# A nanobody against ribosome-binding factor A

The target was bacterial ribosome-binding factor A: MNQRNHRLSELIYREIGSIILTEMRDPRFKDLTITGVKLNDDLSYAKVYFTIPDHTKIKETAKALNHAQGFFRSKIGERIDIKYIPQIKFYFDESQQNADKIEQIFREIHSEKLNS

The starting nanobody, numbered sequentially rather than by an antibody scheme: QVQLQESGGGLVQAGGSLRLSCAASGNTFNIIATGWYRQAPGKEREFVAGIISGGITKYADSVKGRFTISRDNAKNTVYLQMNSLKPEDTAVYYCAVLRRRGGSTTDRDSYWGQGTQVTVSS

The predicted pose of the binder on its target:
């Protein structure tokens, strides 16, 4: 990932999370977490990954998010100074189902020293 | 940055119950995991229980069936319900979170609370 791609994905990641938290009142999104953003090489397309605790609502939530993608693009255009707003598509993040990754997460937290 | 405030510790008789709370404030919308850890005097700090943003929970073998971790996203608070407490559960309990800062998978920070004392008397 080049520096421009990395910087834009970081900005989109933060702004999508903020928009969901502060501007969307849809109850389907109240427990949603954005887990990552991946841009293609020419920065025209962003895959936005999410997770929710109630897995019976994954399809419904993905549909609602993707139905609202024009709203997200409009709000990103207001917040980020970029020439072309990428197309946005939301995907459920299946990587958090991996037991080894779950174990690694809590080991990563644990490995940090307690600094008071 | 994230600030964590633990509460709910105290003195309880063996067999009793306590509920610990870990309230997060600040930039909290990117927290991907919250864990509880404990340290007894003279012992190494150990993992107790954790919950990830997708809702999956994990428990140390020593607490399975007795402790339950849960999350209230509206309050940005994670709870540890501790039932059937034993004297060996006596420790300082810490909550900690892993927060993702950006789009890169390596842009992650952890934050720790100050700890809350749990003492279980026989």
């Amino acid at each position: 990932m080049n520096q421009r791609n990395h910087r834009l994905s970081e900005l989109i990641y933060r702004e999508i999370g903020s928009i969901i938290l502060t501007e969307m009142r849809d109850p389907r999104f109240k427990d949603l977490t954005i887990t990552g953003v991946k841009l293609n090489d020419d920065l025209s397309y962003a895959k936005v990954y999410f997770t929710i605790p109630d897995h019976t609502k994954i399809k419904e939530t993905a549909k609602a998010l993707n139905h609202a993608q024009g709203f997200f693009r409009s709000k990103i255009g207001e917040r980020i100074d970029i020439k072309y707003i990428p197309q946005i598509k939301f995907y459920f993040d299946e990587s958090q189902q991996n037991a080894d990754k779950i174990e690694q997460i809590f080991r990563e937290i644990h490995s940090e020293k307690l600094n008071s | 940055q994230v600030q964590l405030q633990e509460s709910g510790g105290g003195l309880v008789q063996a067999g009793g119950s306590l509920r610990l709370s870990c309230a997060a404030s600040g930039n909290t919308f990117n927290i991907i995991a919250t864990g509880w850890y404990r340290q007894a005097p003279g012992k190494e700090r150990e993992f107790v229980a954790g919950i990830i943003s997708g809702g999956i929970t994990k428990y140390a073998d020593s607490v399975k069936g007795r402790f339950t971790i849960s999350r209230d996203n509206a309050k940005n608070t994670v709870y540890l319900q501790m039932n059937s407490l034993k004297p060996e559960d006596t420790a300082v309990y810490y909550c900690a979170v892993l927060r993702r800062r950006g789009g890169s998978t390596t842009d992650r920070d952890s934050y720790w609370g100050q700890g809350t004392q749990v003492t279980v008397s026989s």

Every structure and binding outcome here was computed, and none was measured in an experiment.

## CDR3 and CDR2

We began with R100V, in the binder's CDR3. The arginine had no contacts we could trust, because the starting complex could not be modelled with confidence. With R100V, the predicted affinity rose sharply, and this design became the parent, the best so far, on which further mutations were made. The valine rested against target Y13. A compact hydrophobic group probably suited that aromatic ring better than a long, charged one.

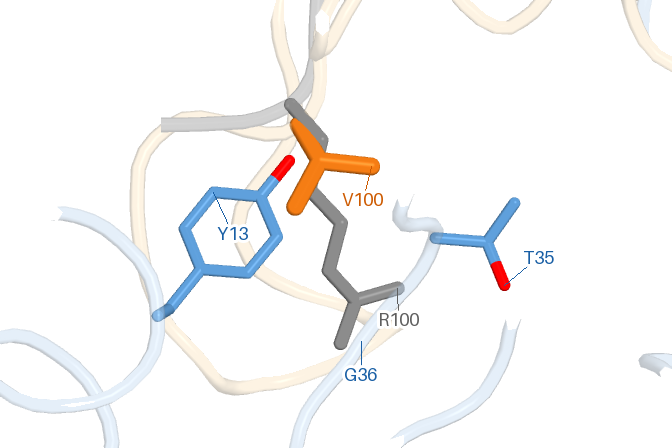
R100V beside target Y13, T35 and G36, with the old side chain gray, the new one orange and the target's residues blue. The close-ups each come from a single predicted structure, whose polar contacts are dashed; only those that persist from model to model count as bonds in the text.

Round two combined S53R in CDR2 with R108K in CDR3. Binder S53 lay against target T33 and hydrogen-bonded to T51 and Q96, while binder R108 formed a salt bridge with target E108. The pair was predicted to bind far less avidly, and we kept the parent. No reliable pose remained. Arginine may have been too large for the serine's niche, but this round could not separate the two mutations.

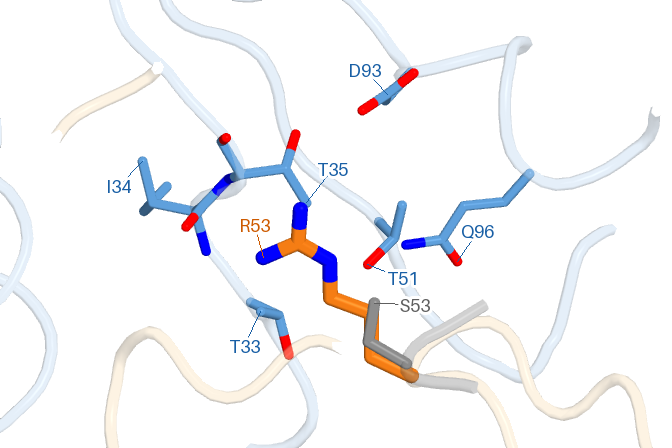
S53R, overlaid on the parent's pose, among target T33, T35, T51 and Q96.

Next came G103L in CDR3, where the glycine made a backbone-to-backbone hydrogen bond with target V37. Once leucine was introduced, the modelled interaction weakened, so the parent stayed. That bond disappeared, and the leucine only grazed target M1, S9, G36 and V37. Its bulk probably disturbed the loop's approach to the target strand while offering little in return.

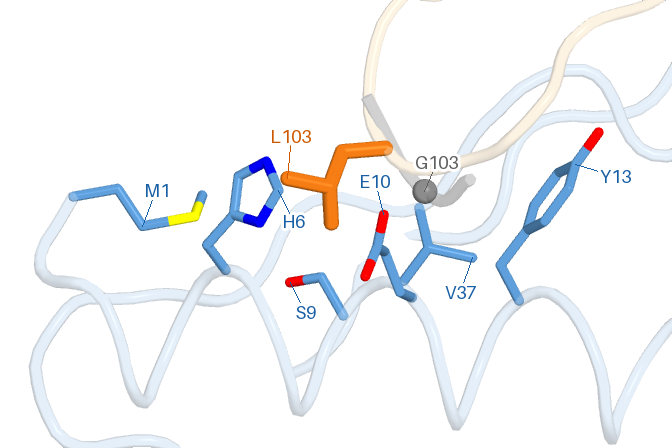
G103L near target M1, S9 and V37.

## CDR1 and the neighbouring loops

Round four tested I32V in CDR1, where the isoleucine leaned on target T35. The mutation neither helped nor hurt predicted binding, and was not carried forward. Valine kept the contact, suggesting that isoleucine's extra carbon contributed little.

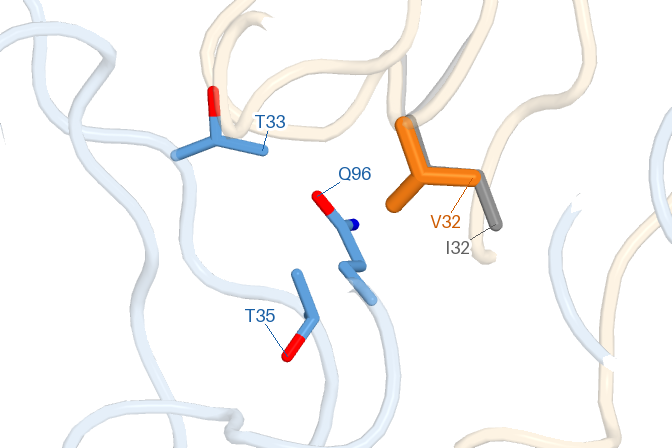
I32V beside target T33 and T35.

Round five paired F29I with V100L. Binder F29 lay against target Y13 and G17 and shared a backbone hydrogen bond with I34, while binder V100 also touched Y13. Predicted affinity diminished versus the parent, which we retained. I29 kept only the G17 contact, whereas L100 touched both Y13 and T35. Losing the ring at 29 was a plausible cause, though neither mutation was tested alone.

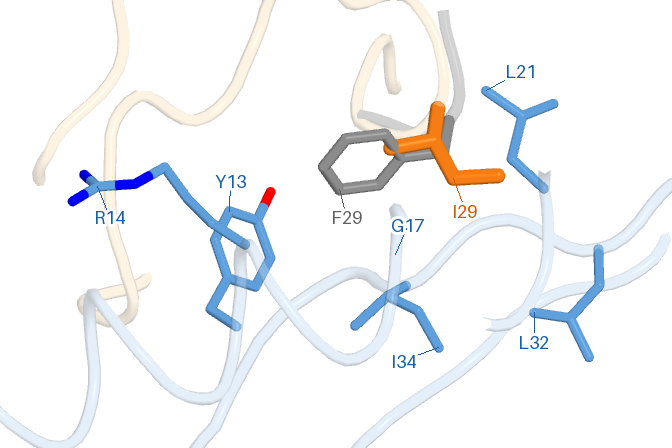
F29I among target Y13, G17 and I34.

We then tried S104K, at a CDR3 serine with no consistent target contact. With the parent as the baseline, computed affinity held level, and the serine stayed. The lysine reached target H6, but a flexible side chain meeting a histidine apparently added little.

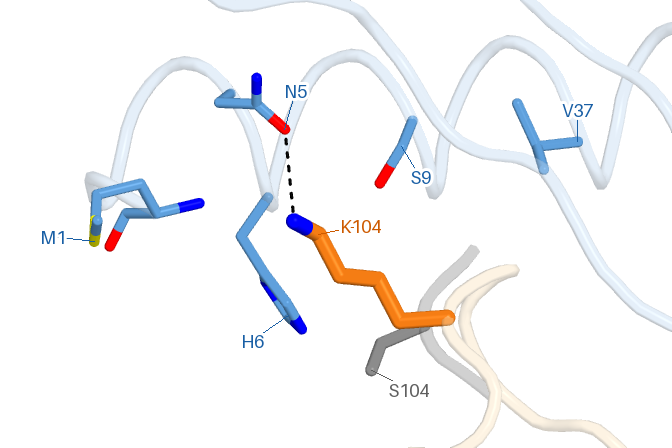
S104K near target H6, S9 and V37.

Round seven returned to binder S53, with its contact to target T33 and hydrogen bonds to T51 and Q96, and made S53Y alone. The predicted affinity fell steeply, and the mutation was dropped. Again the complex could not be placed with confidence. Tyrosine has a hydroxyl too, but carries it on a large ring. Both this result and the earlier arginine variant fitted a site with room only for a small residue.

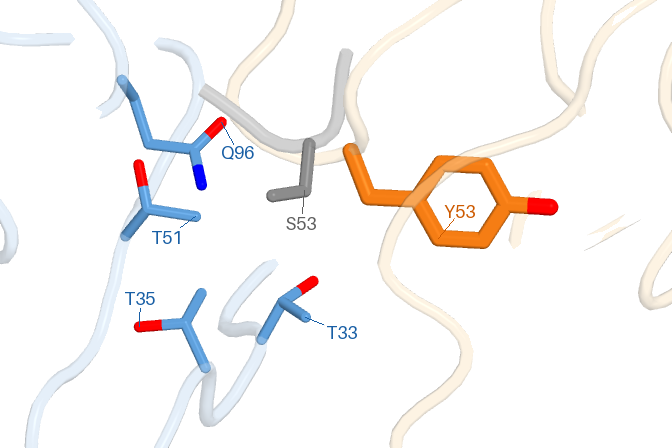
S53Y with target T33, T35, T51 and Q96.

G103A revisited the binder glycine whose backbone paired with target V37. The model suggested that this variant might well bind just as before, so we kept glycine. Alanine traded the V37 bond for contact with target S9, and binder V100 gained a backbone hydrogen bond to target Y13. The V37 bond was therefore replaceable, and leucine's trouble was more likely its size.

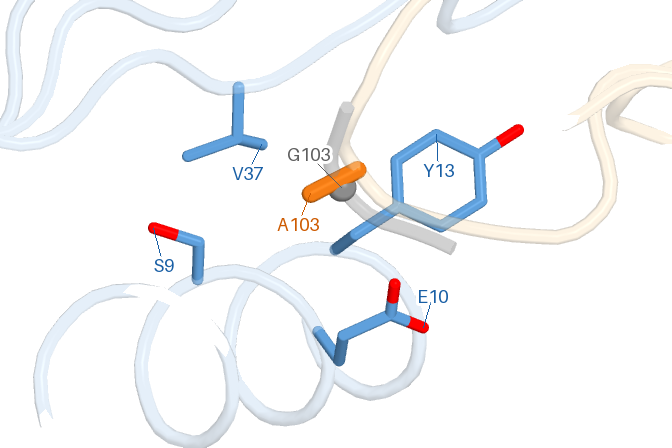
G103A near target S9, Y13 and V37.

In round nine, N27I changed a CDR1 asparagine that just brushed target L21. Once it was introduced, the predicted interaction persisted essentially unaltered, and the parent stood. The isoleucine found no steady partner, although binder I52 picked up target I105. Position 27 seemed too peripheral for added hydrophobicity to matter.

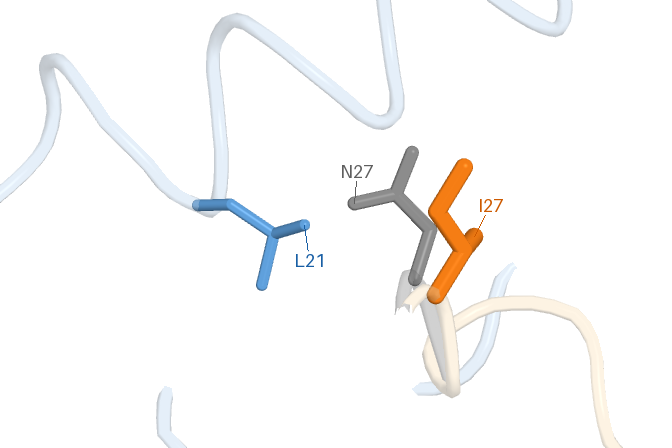
N27I near target L21.

Round ten made T105G, at a CDR3 threonine in marginal contact with target T35 and G36. This helped predicted binding, and the design became the new parent. Glycine touched the same residues just as lightly, so the contacts did not explain the gain. Perhaps it let the loop adopt a more comfortable backbone shape.

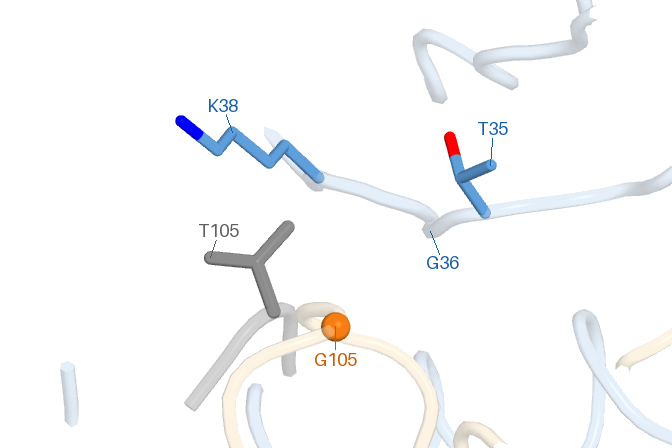
T105G beside target T35, G36 and K38.

## Around target Q96 and Y13

Round eleven combined G54S with G103N. The backbone of binder G54 hydrogen-bonded to target H55 and Q96, and that of binder G103 to target V37. Computed affinity declined, and neither mutation was kept. S54 preserved its backbone bonds, touched T51 and Q96, and added a hydrogen bond to Q96. N103, however, lost the V37 bond and merely skimmed the target. Elsewhere, binder V100 gained a backbone bond to target Y13, while binder F29 lost its bond to target I34. Crowding at 103 would fit the leucine result, but the serine could not be cleared.

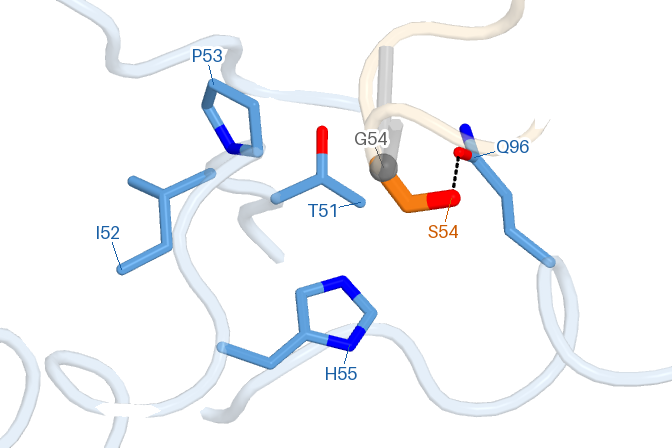
G54S among target T51, H55 and Q96.

Next were I52V and I56F, both in CDR2. Binder I52 sat against target Q96, I102 and F106, while binder I56 touched only I102. Relative to the parent, the pair raised predicted affinity, and both were carried forward. V52 kept all three contacts, and F56 spread across target H55, Q96, Q97 and I102. Binder K58 shifted from target F106 to I102, and binder S110 gained a backbone hydrogen bond to target E112. The ring's broader coverage was an attractive explanation, though the credit belonged to the pair.

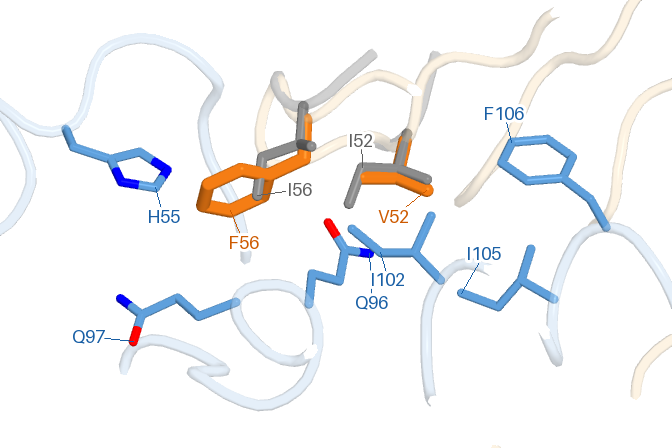
I52V and I56F against target H55, Q96, Q97, I102 and F106.

Round thirteen made F29W, where the binder's phenylalanine touched target Y13 and G17 and paired its backbone with I34. With tryptophan, the predicted affinity rose, giving us a new parent. W29 kept those interactions and also pressed against I34, while binder S104 gained a backbone bond to target V37. Glycine leaves a flat space on a helix, and the larger ring probably filled the space over G17 more completely. That reading also fitted the earlier variant carrying F29I.

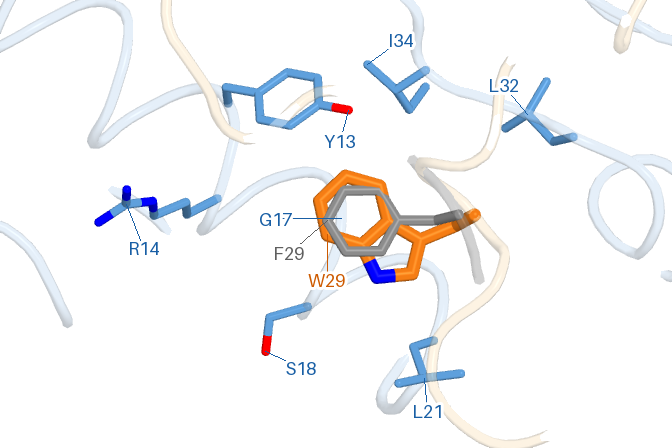
F29W among target Y13, G17, L21 and I34.

S104T then altered the binder serine that now paired its backbone with target V37. The variant was expected to bind about as avidly as before, and was not adopted. Threonine lost that bond and touched target M1 instead. As with lysine, the position appeared tolerant of substitution.

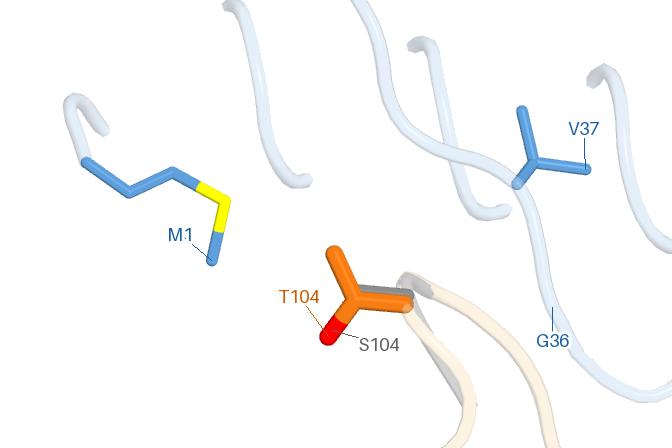
S104T near target M1, G36 and V37.

## Along the target's C-terminal helix

In round fifteen, G35L replaced a CDR1 glycine that lay just within reach of target F106. Once leucine was introduced, the modelled interaction weakened, and we kept the parent. L35 contacted target F106 and I109, but binder A33 and Y37 lost their interactions with F106, and binder R45 lost its backbone bond to target H110. New bonds from binder Y37 to target H110 and from binder K58 to target E103 evidently did not compensate. The leucine probably nudged a well-seated helix out of place.

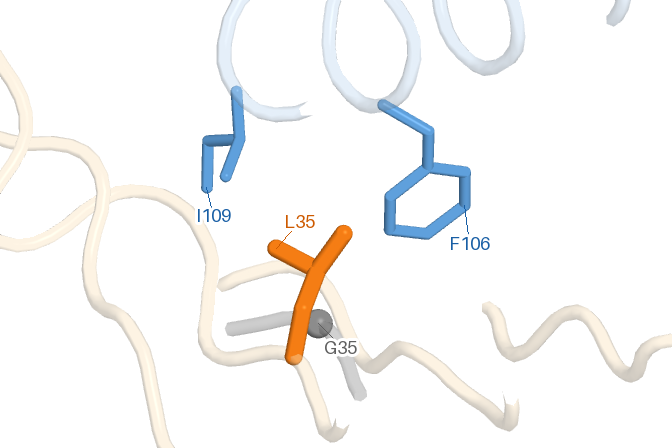
G35L beside target F106 and I109.

Round sixteen tested L98F, at a CDR3 leucine resting on target E108 and I109. This hurt predicted binding, so the leucine stayed. Phenylalanine kept both contacts and added target I105, and the binder made new contacts with target R14 and H110. Yet binder K58 lost target I102, and binder S104 lost its bond to target V37. The rigid ring may have shifted the fit more than the extra contacts were worth.

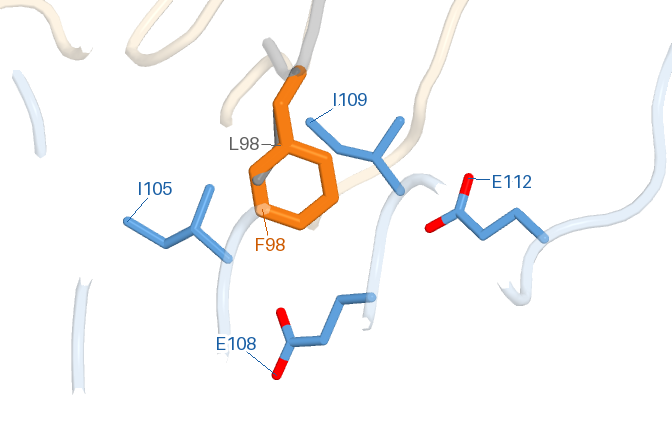
L98F against target I105, E108 and I109.

D109P changed a CDR3 aspartate that only glanced off target E112. Predicted affinity was retained, and the parent was unchanged. Proline touched E112 just as faintly, while the binder picked up contacts with target L21, K38 and E108. Removing a negative charge near a glutamate might have been expected to help, but the two were probably too loosely associated.

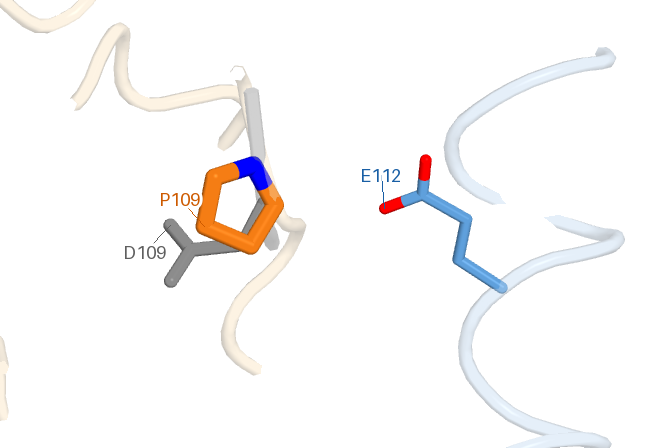
D109P near target E112.

Round eighteen made S110W in CDR3. The serine touched target I109 and hydrogen-bonded to E112 through both backbone and side chain. Against the parent, the mutation lowered predicted affinity and was set aside. Tryptophan covered target E108, I109 and E112 but gave up both bonds. Binder G103 and S104 also lost their pairing with target V37, despite new hydrogen bonds elsewhere to target Y13 and H6. Bulk was apparently a poor substitute for a well-placed hydroxyl.

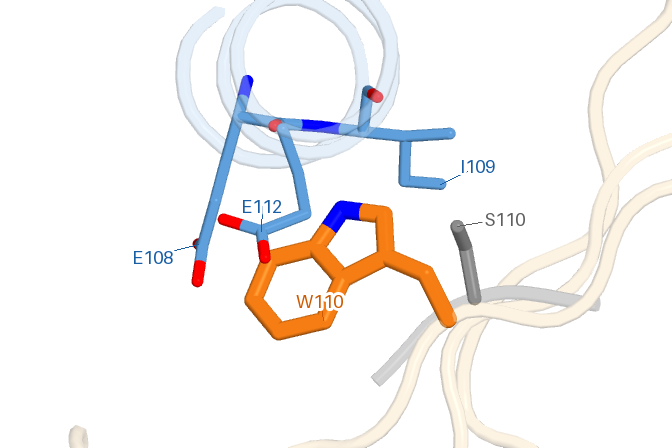
S110W against target E108, I109 and E112.

## What this target wants

The best design carried F29W, I52V, I56F, R100V and T105G. It had a confidently modelled interface and was predicted to bind far better than the start.

Its sequence was: QVQLQESGGGLVQAGGSLRLSCAASGNTWNIIATGWYRQAPGKEREFVAGIVSGGFTKYADSVKGRFTISRDNAKNTVYLQMNSLKPEDTAVYYCAVLRVRGGSGTDRDSYWGQGTQVTVSS

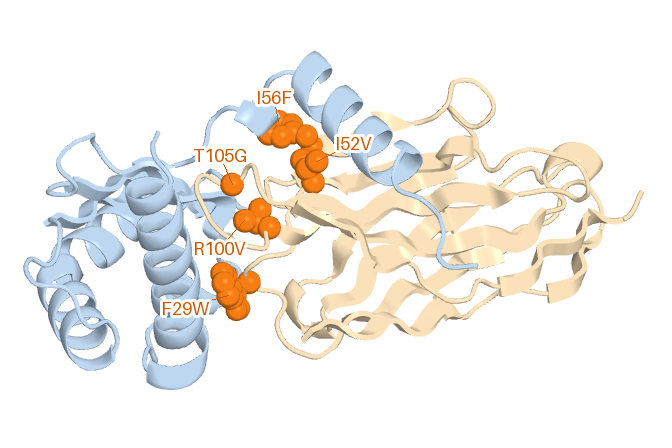
The whole final complex, with the target pale blue, the binder pale orange and the side chains that differ from the start as orange spheres.

Around target Y13, G17 and I34, the predictions favored a large aromatic at binder position 29 and a compact hydrophobic residue at 100, where replacing arginine brought the largest gain. Near target Q96 and I102, they favored V52 and F56 together, beside a small, hydrogen-bonding S53. Near the target's T35 to V37 strand, they favored glycine at binder 105 and glycine or alanine at 103.

The target's C-terminal helix carried much of the remaining interface. Its F106 met binder A33, F47 and V52, and its I109 met binder Y37, L98 and W112. Binder R108 paired with target E108, and binder S110 hydrogen-bonded to target E112.

Binder positions 27, 32, 104 and 109 tolerated the substitutions tried, without a predicted gain. The predictions argued against bulky residues at 53 above all, and against the larger side chains tried at 35, 98, 103 and 110. On this target, they favored added surface where the surrounding packing and hydrogen bonds survived it.